# Fitting a helical minibinder to the sheet of an ester cyclase

The face of a β-sheet poses an awkward chemical problem. On this target, an ester cyclase, aromatic rings and aliphatic side chains lie among histidines and arginines, with an aspartate on a nearby loop. A binder has to cover the greasy parts without stranding polar groups away from water, and ours must do it with side chains projecting from fairly rigid helices.

The target sequence: MEPVNLENQYRRYIDYLNERRTDDLHEFVHEELTYNDKPMTRMDYQNYIADDIARIPDLFFDIQHLLICGDSVACRIRFDCTPVNEFRSHSPNGQKISFVEHVFYRFEDGKIRQVWSLLDDQAIAKQLGENKYA

The starting minibinder, 87 residues long: SEEEEAEENKELLRPIFSPLGVSDEEFDALMAAAENKSPEEVKAALYKVLSQHGISEELQEVLVAMFMQVAGELAAARRRRASRSSH

Predicted starting complex, target first:
Amino acid sequence: MEPVNLENQYRRYIDYLNERRTDDLHEFVHEELTYNDKPMTRMDYQNYIADDIARIPDLFFDIQHLLICGDSVACRIRFDCTPVNEFRSHSPNGQKISFVEHVFYRFEDGKIRQVWSLLDDQAIAKQLGENKYA
Amino acid sequence: SEEEEAEENKELLRPIFSPLGVSDEEFDALMAAAENKSPEEVKAALYKVLSQHGISEELQEVLVAMFMQVAGELAAARRRRASRSSH
């Protein structure tokens, strides 16, 4: 049996998100994990992602850079998307916005155990606050 | 190339350190230190900087591991190029 290839596992995980298979992440996420140091269940995590997709129906996880280091993964993900509900404390303005997430994972036995997400809140605030309705 | 890949990995890490109070100049100095200093010395400098910003020990550990991997790859790629050039 070959060892888990974390790059392939992670890219498959992102494919699931982009295919909206967010209620079926048992292959990729442990039953219990931490997200930004807060305990979550896999169900909590799945629901969190589904809520973001509801706020931004055209959300697409576009991997820009991927780094594997032992059991850890770092990724820069770009989003070019159009919020339809309040997002990061900002009202939608009908415009497509572009921003980046830097996200870090620790895997255990091929599944996500810990997640740290760093979102470019400044870019989001600027684009939702500065985009004028013409 | 190996060096271009290592540079891209460095640029993945840079925007993480900025919000933690590590200027681009300090980040670059830490990366360059890996060419001349022991891994233990570079790790100690990294932990000192990161511990000042209230991030979890587990995230610090991940950041240090990734930083050390990238810094080492970049230093090795530069040594291989320099060795080929200076025959």
């Amino acid at each position: 049996m070959e060892p888990v290839n974390l790059e392939n596992q992670y890219r498959r995980y992102i494919d699931y998100l982009n295919e909206r298979r967010t209620d079926d992440l048992h292959e990729f996420v442990h039953e219990e994990l931490t997200y930004n140091d807060k305990p979550m269940t896999r169900m909590d995590y799945q629901n969190y992602i589904a809520d973001d997709i509801a706020r931004i129906p055209d959300l697409f996880f576009d991997i820009q850079h991927l780094l594997i280091c032992g059991d850890s993964v770092a990724c820069r993900i770009r989003f070019d998307c159009t919020p339809v509900n309040e997002f990061r404390s900002h009202s939608p303005n009908g415009q497509k916005i572009s921003f980046v997430e830097h996200v870090f994972y620790r895997f255990e036995d091929g599944k996500i155990r810990q997640v740290w997400s760093l979102l470019d809140d400044q870019a989001i605030a600027k684009q939702l606050g500065e985009n004028k309705y013409a | 190339s190996e060096e271009e890949e290592a540079e891209e990995n460095k640029e993945l890490l840079r925007p993480i350190f900025s919000p933690l109070g590590v200027s681009d100049e300090e980040f670059d100095a830490l990366m360059a230190a890996a060419e001349n200093k022991s891994p233990e010395e570079v790790k100690a400098a990294l932990y000192k900087v990161l511990s000042q910003h209230g991030i979890s020990e587990e995230l610090q550990e991940v950041l240090v591991a990734m930083f050390m991997q990238v810094a080492g790859e970049l230093a090795a790629a530069r040594r291989r190029r320099a060795s080929r050039s200076s025959h």

All the structures and binding effects described here are computed, and it would take experiments to confirm them.

Two binder helices form most of the starting interface. On helix 1, Leu12 lies against the target's His65, Leu67, Ala74 and Arg76, while Ile16 meets Phe104 and Leu118. On helix 4, Leu59 and Val62 rest on the target's Trp116, Leu63 touches Phe104, and Met66 covers a patch around Cys69 and Ala74.

Each variant makes one mutation in the working design, meaning the best design so far, and replaces it only if predicted binding improves.

## The polar rim

Consider P15S, which is predicted to leave binding about where it was. The binder's Pro15, in helix 1, rests against the target's His102. Serine keeps that contact and adds a hydrogen bond to the histidine, but binder Asn9 loses target Leu67, and binder Leu12 loses Ala74 and Arg76. The new bond may simply offset the lost packing. Proline stays.

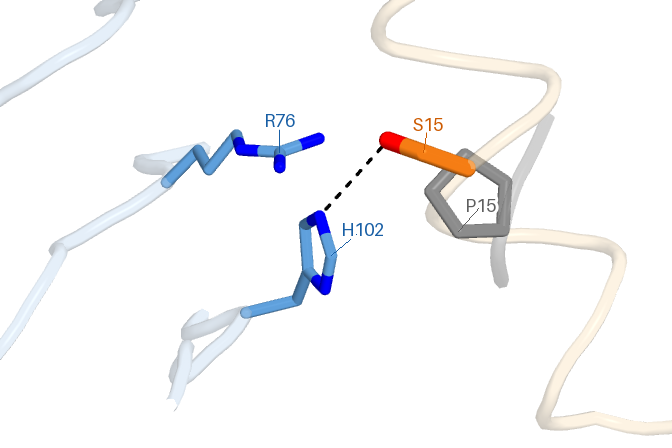
P15S beside target Arg76 and His102, with the old side chain in gray, the new one in orange and the target's residues in blue. Each close-up shows one of several predicted models, with close polar atoms joined by dashes; only those that persist from model to model count as bonds in the text.

E58R, in helix 4, is a probable wash in the model. The binder's Glu58 hydrogen-bonds to the target's Gln114 but sits close to Asp37, another negative charge. Arginine removes that repulsion and lies against Gln114 without the hydrogen bond, and it forms no salt bridge to Asp37. A liability and an asset seem to vanish together, and the mutation is not kept.

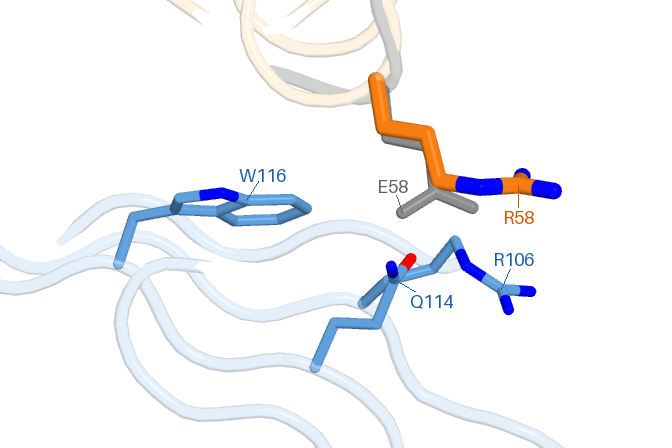
E58R with target Arg106, Gln114 and Trp116.

Set against the working design, the N9V variant has equivalent predicted binding. The binder's Asn9 leans on the target's Leu67, whereas valine, though more hydrophobic, only grazes it. The whole binder shifts, bringing its Leu12 and Leu13 onto target Phe104 while giving up hydrogen bonds to Asp37 and Gln114. This looks like an even trade, and the starting design stands.

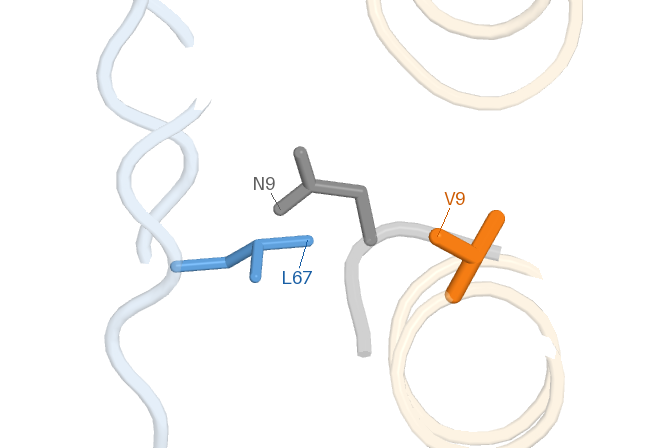
N9V near target Leu67, with the old binder laid onto the new pose.

## Helix 4 and the aromatic patch

For V62F, the computed verdict is a much improved binder. The binder's Val62 reaches only the target's Trp116. Phenylalanine keeps that contact and extends to Ser72, Phe104, Tyr105 and Arg106, so its broad ring probably fills space that valine leaves open beside the target's aromatics. Helix 1 adjusts too, with Ile16 gaining target Leu67 and Ala74 as Leu12 loses Ala74 and Arg76. V62F enters the working design.

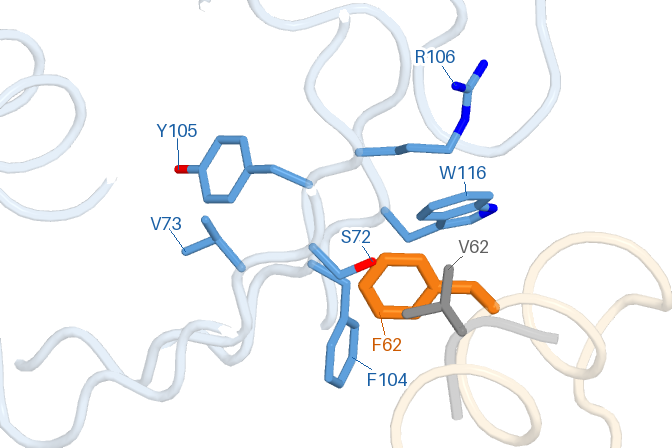
V62F among target Ser72, Val73, Phe104, Tyr105, Arg106 and Trp116.

Take L59I, which is expected to weaken binding severely. The binder's Leu59, a helical turn from Phe62, now sits on the target's Phe104 and Trp116. With isoleucine, the binder cannot be placed reliably, so there are no new contacts to interpret. Isoleucine has the same volume but branches nearer the backbone, which may suit both the helix and these rings poorly. Leucine is retained.

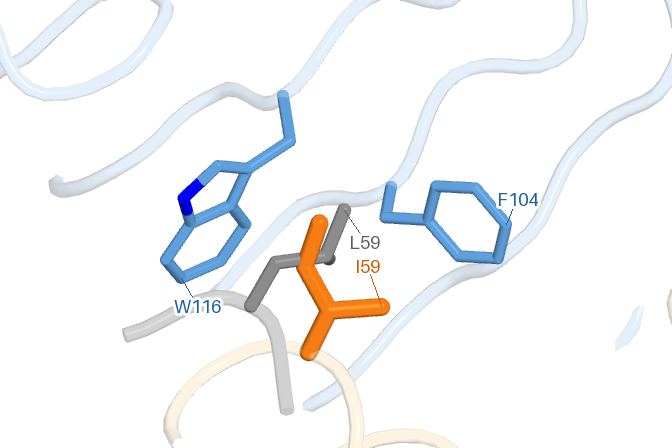
L59I with target Phe104 and Trp116.

## Helix 1 beside the target's His102

P15A is a probable improvement in predicted binding. The binder's Pro15 now only brushes the target's His102, and alanine makes similarly faint contact with His102 and Arg76. The clearer changes lie elsewhere: binder Asn9 gains a hydrogen bond to target His65, Val70 meets target Leu67, and Ile16 trades Leu67 and Ala74 for His102. Alanine supplies the backbone NH that proline lacks, so a more regular helix is a plausible cause. P15A is carried forward alongside V62F.

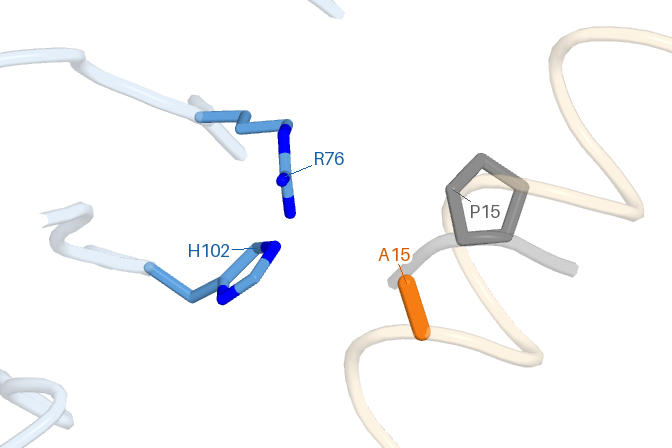
P15A beside target Arg76 and His102.

Compared with this working design, the A15E variant is predicted to bind worse. Glutamate could in principle pair with the target's Arg76, but like alanine it only skims Arg76 and His102. Farther off, binder Glu58 loses its hydrogen bond to target Gln114. The local contacts explain little, though bringing an unpaired charge to the interface may carry a cost. Alanine stays.

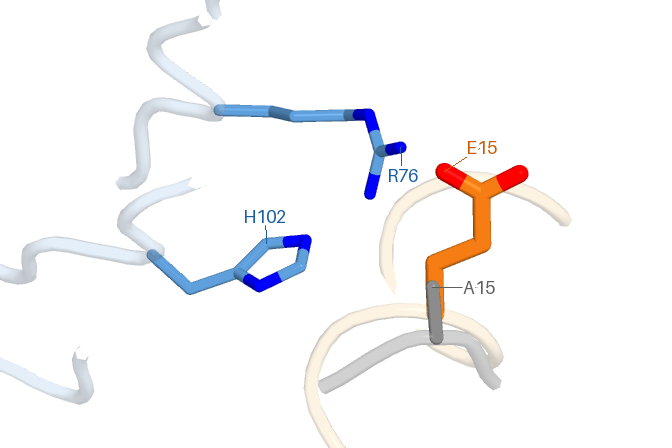
A15E beside target Arg76 and His102.

## Across the sheet, from the target's Trp116 to His65

The modelled verdict on F62I is a greatly impaired binder. In the working design, Phe62 contacts the target's Ser72, Phe104 and Trp116. Isoleucine holds on to Trp116 and touches Arg106, but misses Ser72 and Phe104. Hydrophobicity alone appears insufficient here, since a short, branched side chain cannot span the same surface as a ring. Phenylalanine remains.

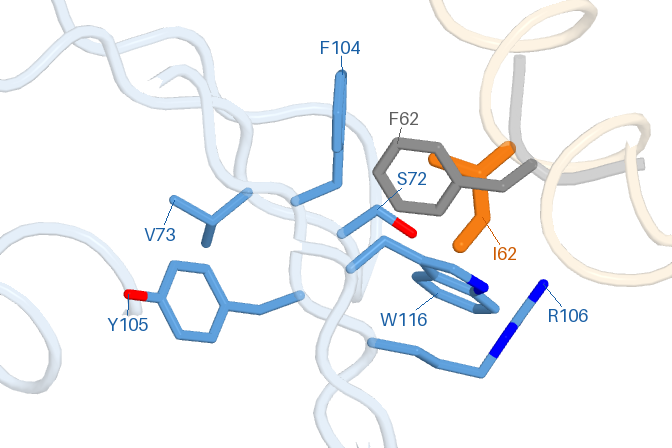
F62I with target residues including Ser72, Phe104, Arg106 and Trp116.

Consider N9A, which lowers predicted affinity. The binder's Asn9 now hydrogen-bonds to the target's His65 as well as resting on Leu67. Alanine cannot make the bond and scarcely reaches the leucine, and binder Val70 also loses Leu67. The missing bond could explain why this mutation hurts when N9V does not, since valine was tested in a design that had no such bond to lose. Asparagine is kept.

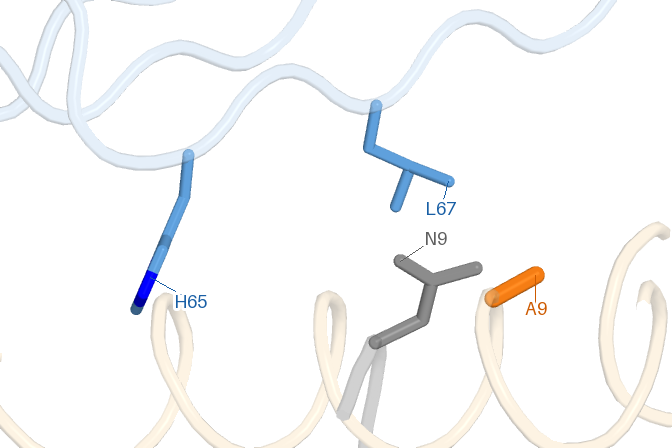
N9A with target His65 and Leu67.

F62Y brings a probable large loss of binding in the model. Tyrosine adds just a hydroxyl to the binder's ring. It hydrogen-bonds to the target's Arg106 and still meets Phe104, but leaves Ser72 and Trp116. Binder Ile16 also loses target Phe104, and Ser56 loses its hydrogen bond to target Asp37. Accommodating the hydroxyl seems to draw the ring out of its seat, at a price the new bond does not repay. The variant is dropped.

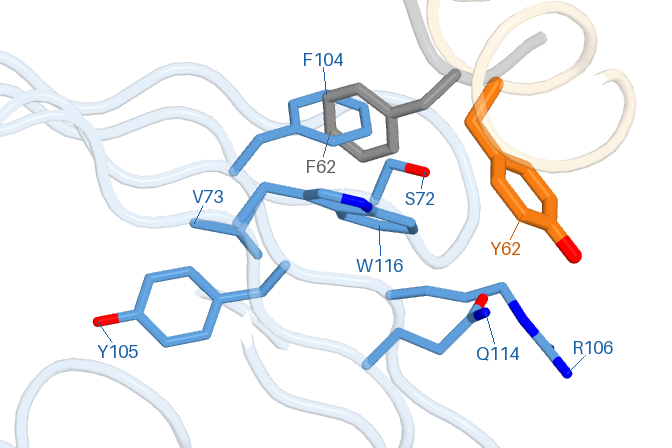
F62Y with target residues including Ser72, Phe104, Arg106, Gln114 and Trp116.

Weighed against the working design, the E58I variant is predicted to bind far worse. Isoleucine removes the binder's negative charge near target Asp37 and settles against Trp116. However, it gives up the hydrogen bond to Gln114, while binder Ser56 loses its bond to Asp37 and Met66 loses target Ser72. Because arginine is tolerated without the Gln114 bond, the likelier problem is branched, greasy bulk disturbing its neighbors. Glutamate stays.

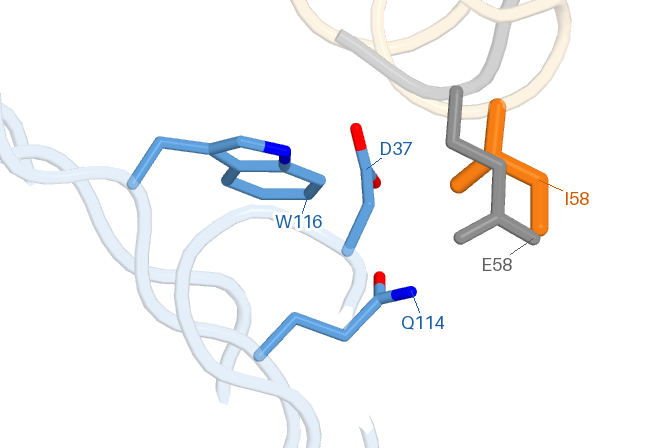
E58I with target Asp37, Gln114 and Trp116.

For L12T, the prediction is a much poorer binder. The binder's Leu12 nestles among the target's His65, Leu67 and Arg76. With the smaller, polar threonine, the binder docks differently, and residue 12 ends up across the sheet against Trp116 and Leu118. That relocation suggests that leucine helps hold helix 1 in register. The working design is unchanged.

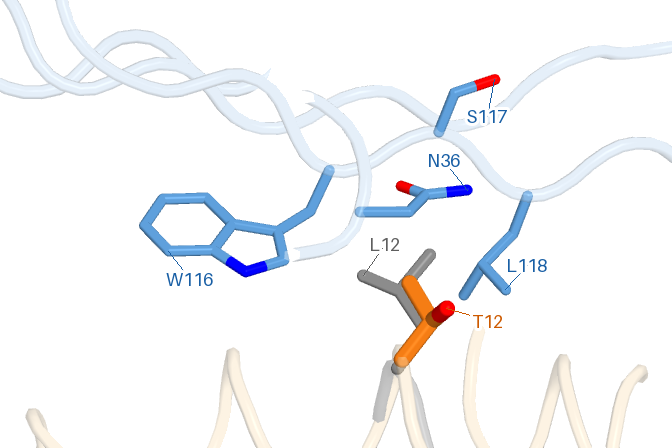
L12T with target Asn36, Trp116, Ser117 and Leu118, the old binder laid onto the new pose.

Now take F62L, which is computed to weaken binding sharply. Leucine preserves the binder's contacts with target Phe104 and Trp116 but no longer reaches Ser72. That modest change, accompanied by some gains elsewhere, does not fully explain so large a drop. A flat aromatic face probably fits against these two rings more closely than leucine's methyl groups can. Phe62 is retained.

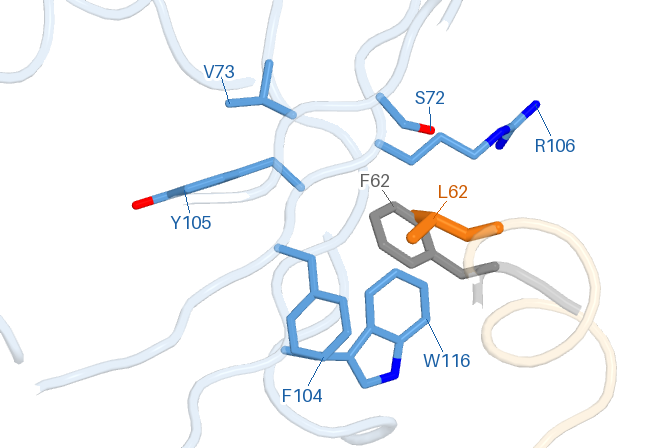
F62L with target residues including Ser72, Phe104 and Trp116.

L12Q is a probable major setback for predicted binding. Glutamine is long enough to stand in for the binder's Leu12, but it abandons the target's His65 and Arg76 and only grazes Leu66 and Leu67. Binder Leu13 and Ile16 move onto Leu67, and the hydrogen bonds to target His65 and Gln114 disappear. Together with the threonine result, this suggests that the position needs nonpolar packing, which length alone cannot replace. Leucine stays.

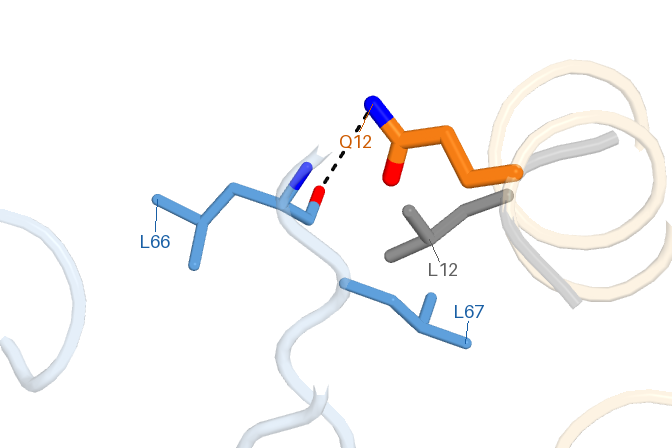
L12Q with target Leu66 and Leu67, the old binder laid onto the new pose.

## Around the target's Phe104 and the Asp37 loop

Next to the working design, the I16V variant has about the same computed binding. The binder's Ile16 lies against the target's His102 and Phe104, and valine keeps both contacts with one carbon fewer. Both side chains are hydrophobic and branch near the backbone, so the extra methyl group appears to add little. With no gain, isoleucine remains.

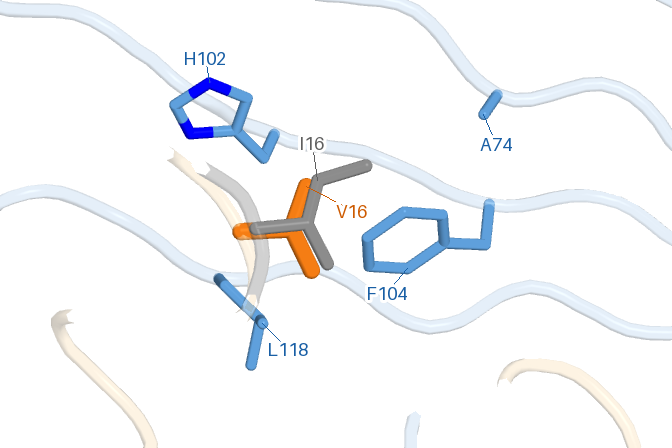
I16V with target Ala74, His102, Phe104 and Leu118.

The predicted verdict on E58G is an improved binder. Glycine gives up the hydrogen bond to the target's Gln114 and makes only glancing contact with Asp37 and Trp116, but the charge repulsion is gone. Nearby, binder Leu59 gains target Leu118 and Phe62 gains target Arg106.

Charge relief cannot be the whole explanation, because arginine and isoleucine also remove the acid. Glycine does so without putting other bulk in its place, which may let helix 4 settle more closely on the sheet. E58G joins the working design.

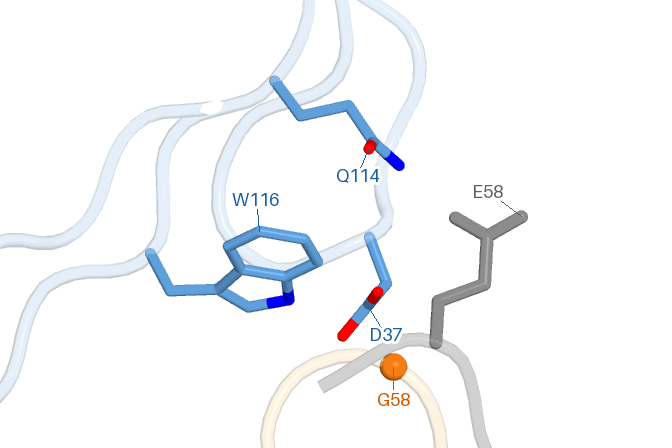
E58G with target Asp37, Gln114 and Trp116.

Consider L63V, which is expected to worsen binding. The binder's Leu63 reaches the target's Phe104, whereas the shorter valine finds no consistent partner. Binder Phe62 picks up target Tyr105, but Leu12 loses target Arg76 and Ile16 loses His102. Leucine's reach seems necessary to complete the packing around Phe104, and the mutation is set aside.

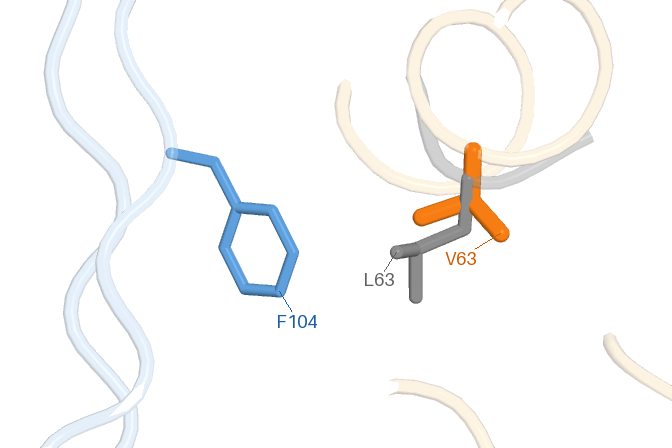
L63V with target Phe104.

## The whole interface

The best design overall carries P15A, E58G and V62F. It is predicted to bind far better than the starting design, and its interface is modelled with confidence.

Its sequence: SEEEEAEENKELLRAIFSPLGVSDEEFDALMAAAENKSPEEVKAALYKVLSQHGISEGLQEFLVAMFMQVAGELAAARRRRASRSSH

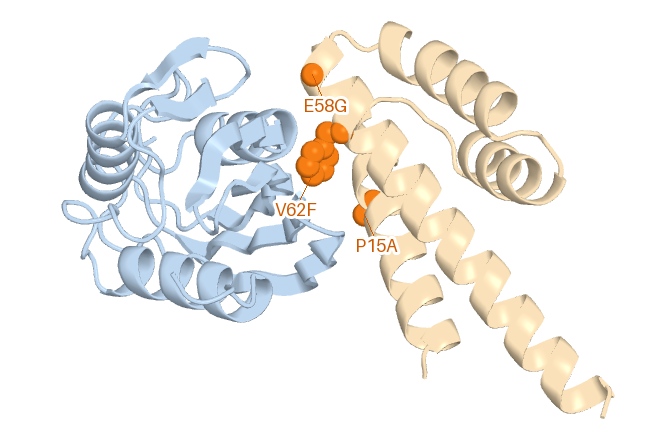
The whole final complex, with the target in pale blue, the binder in pale orange and the side chains that differ from the start as orange spheres.

The predictions favor a closely fitted hydrophobic cluster on helix 4, covering the target's Phe104 and Trp116. Binder position 62 does best with phenylalanine, well ahead of valine, isoleucine, leucine and tyrosine. Leucines at 59 and 63 flank it, and the β-branched replacement tried at each fares worse. Met66 and Val70 extend the cover toward target Leu67, though neither was varied.

On helix 1, the models favor leucine at 12 as an anchor among the target's His65, Leu67 and Arg76, with asparagine at 9 to hydrogen-bond to His65. Position 16 accepts either isoleucine or valine. At the rim, small uncharged residues do best: alanine at binder position 15, and glycine at 58, near where Ser56 hydrogen-bonds to target Asp37.

The things to avoid, by these predictions, are polar groups at binder positions 12 and 62, glutamate at 15, branched hydrophobic bulk at 58, and new hydrogen bonds that come at the expense of packing on the target's aromatic rings.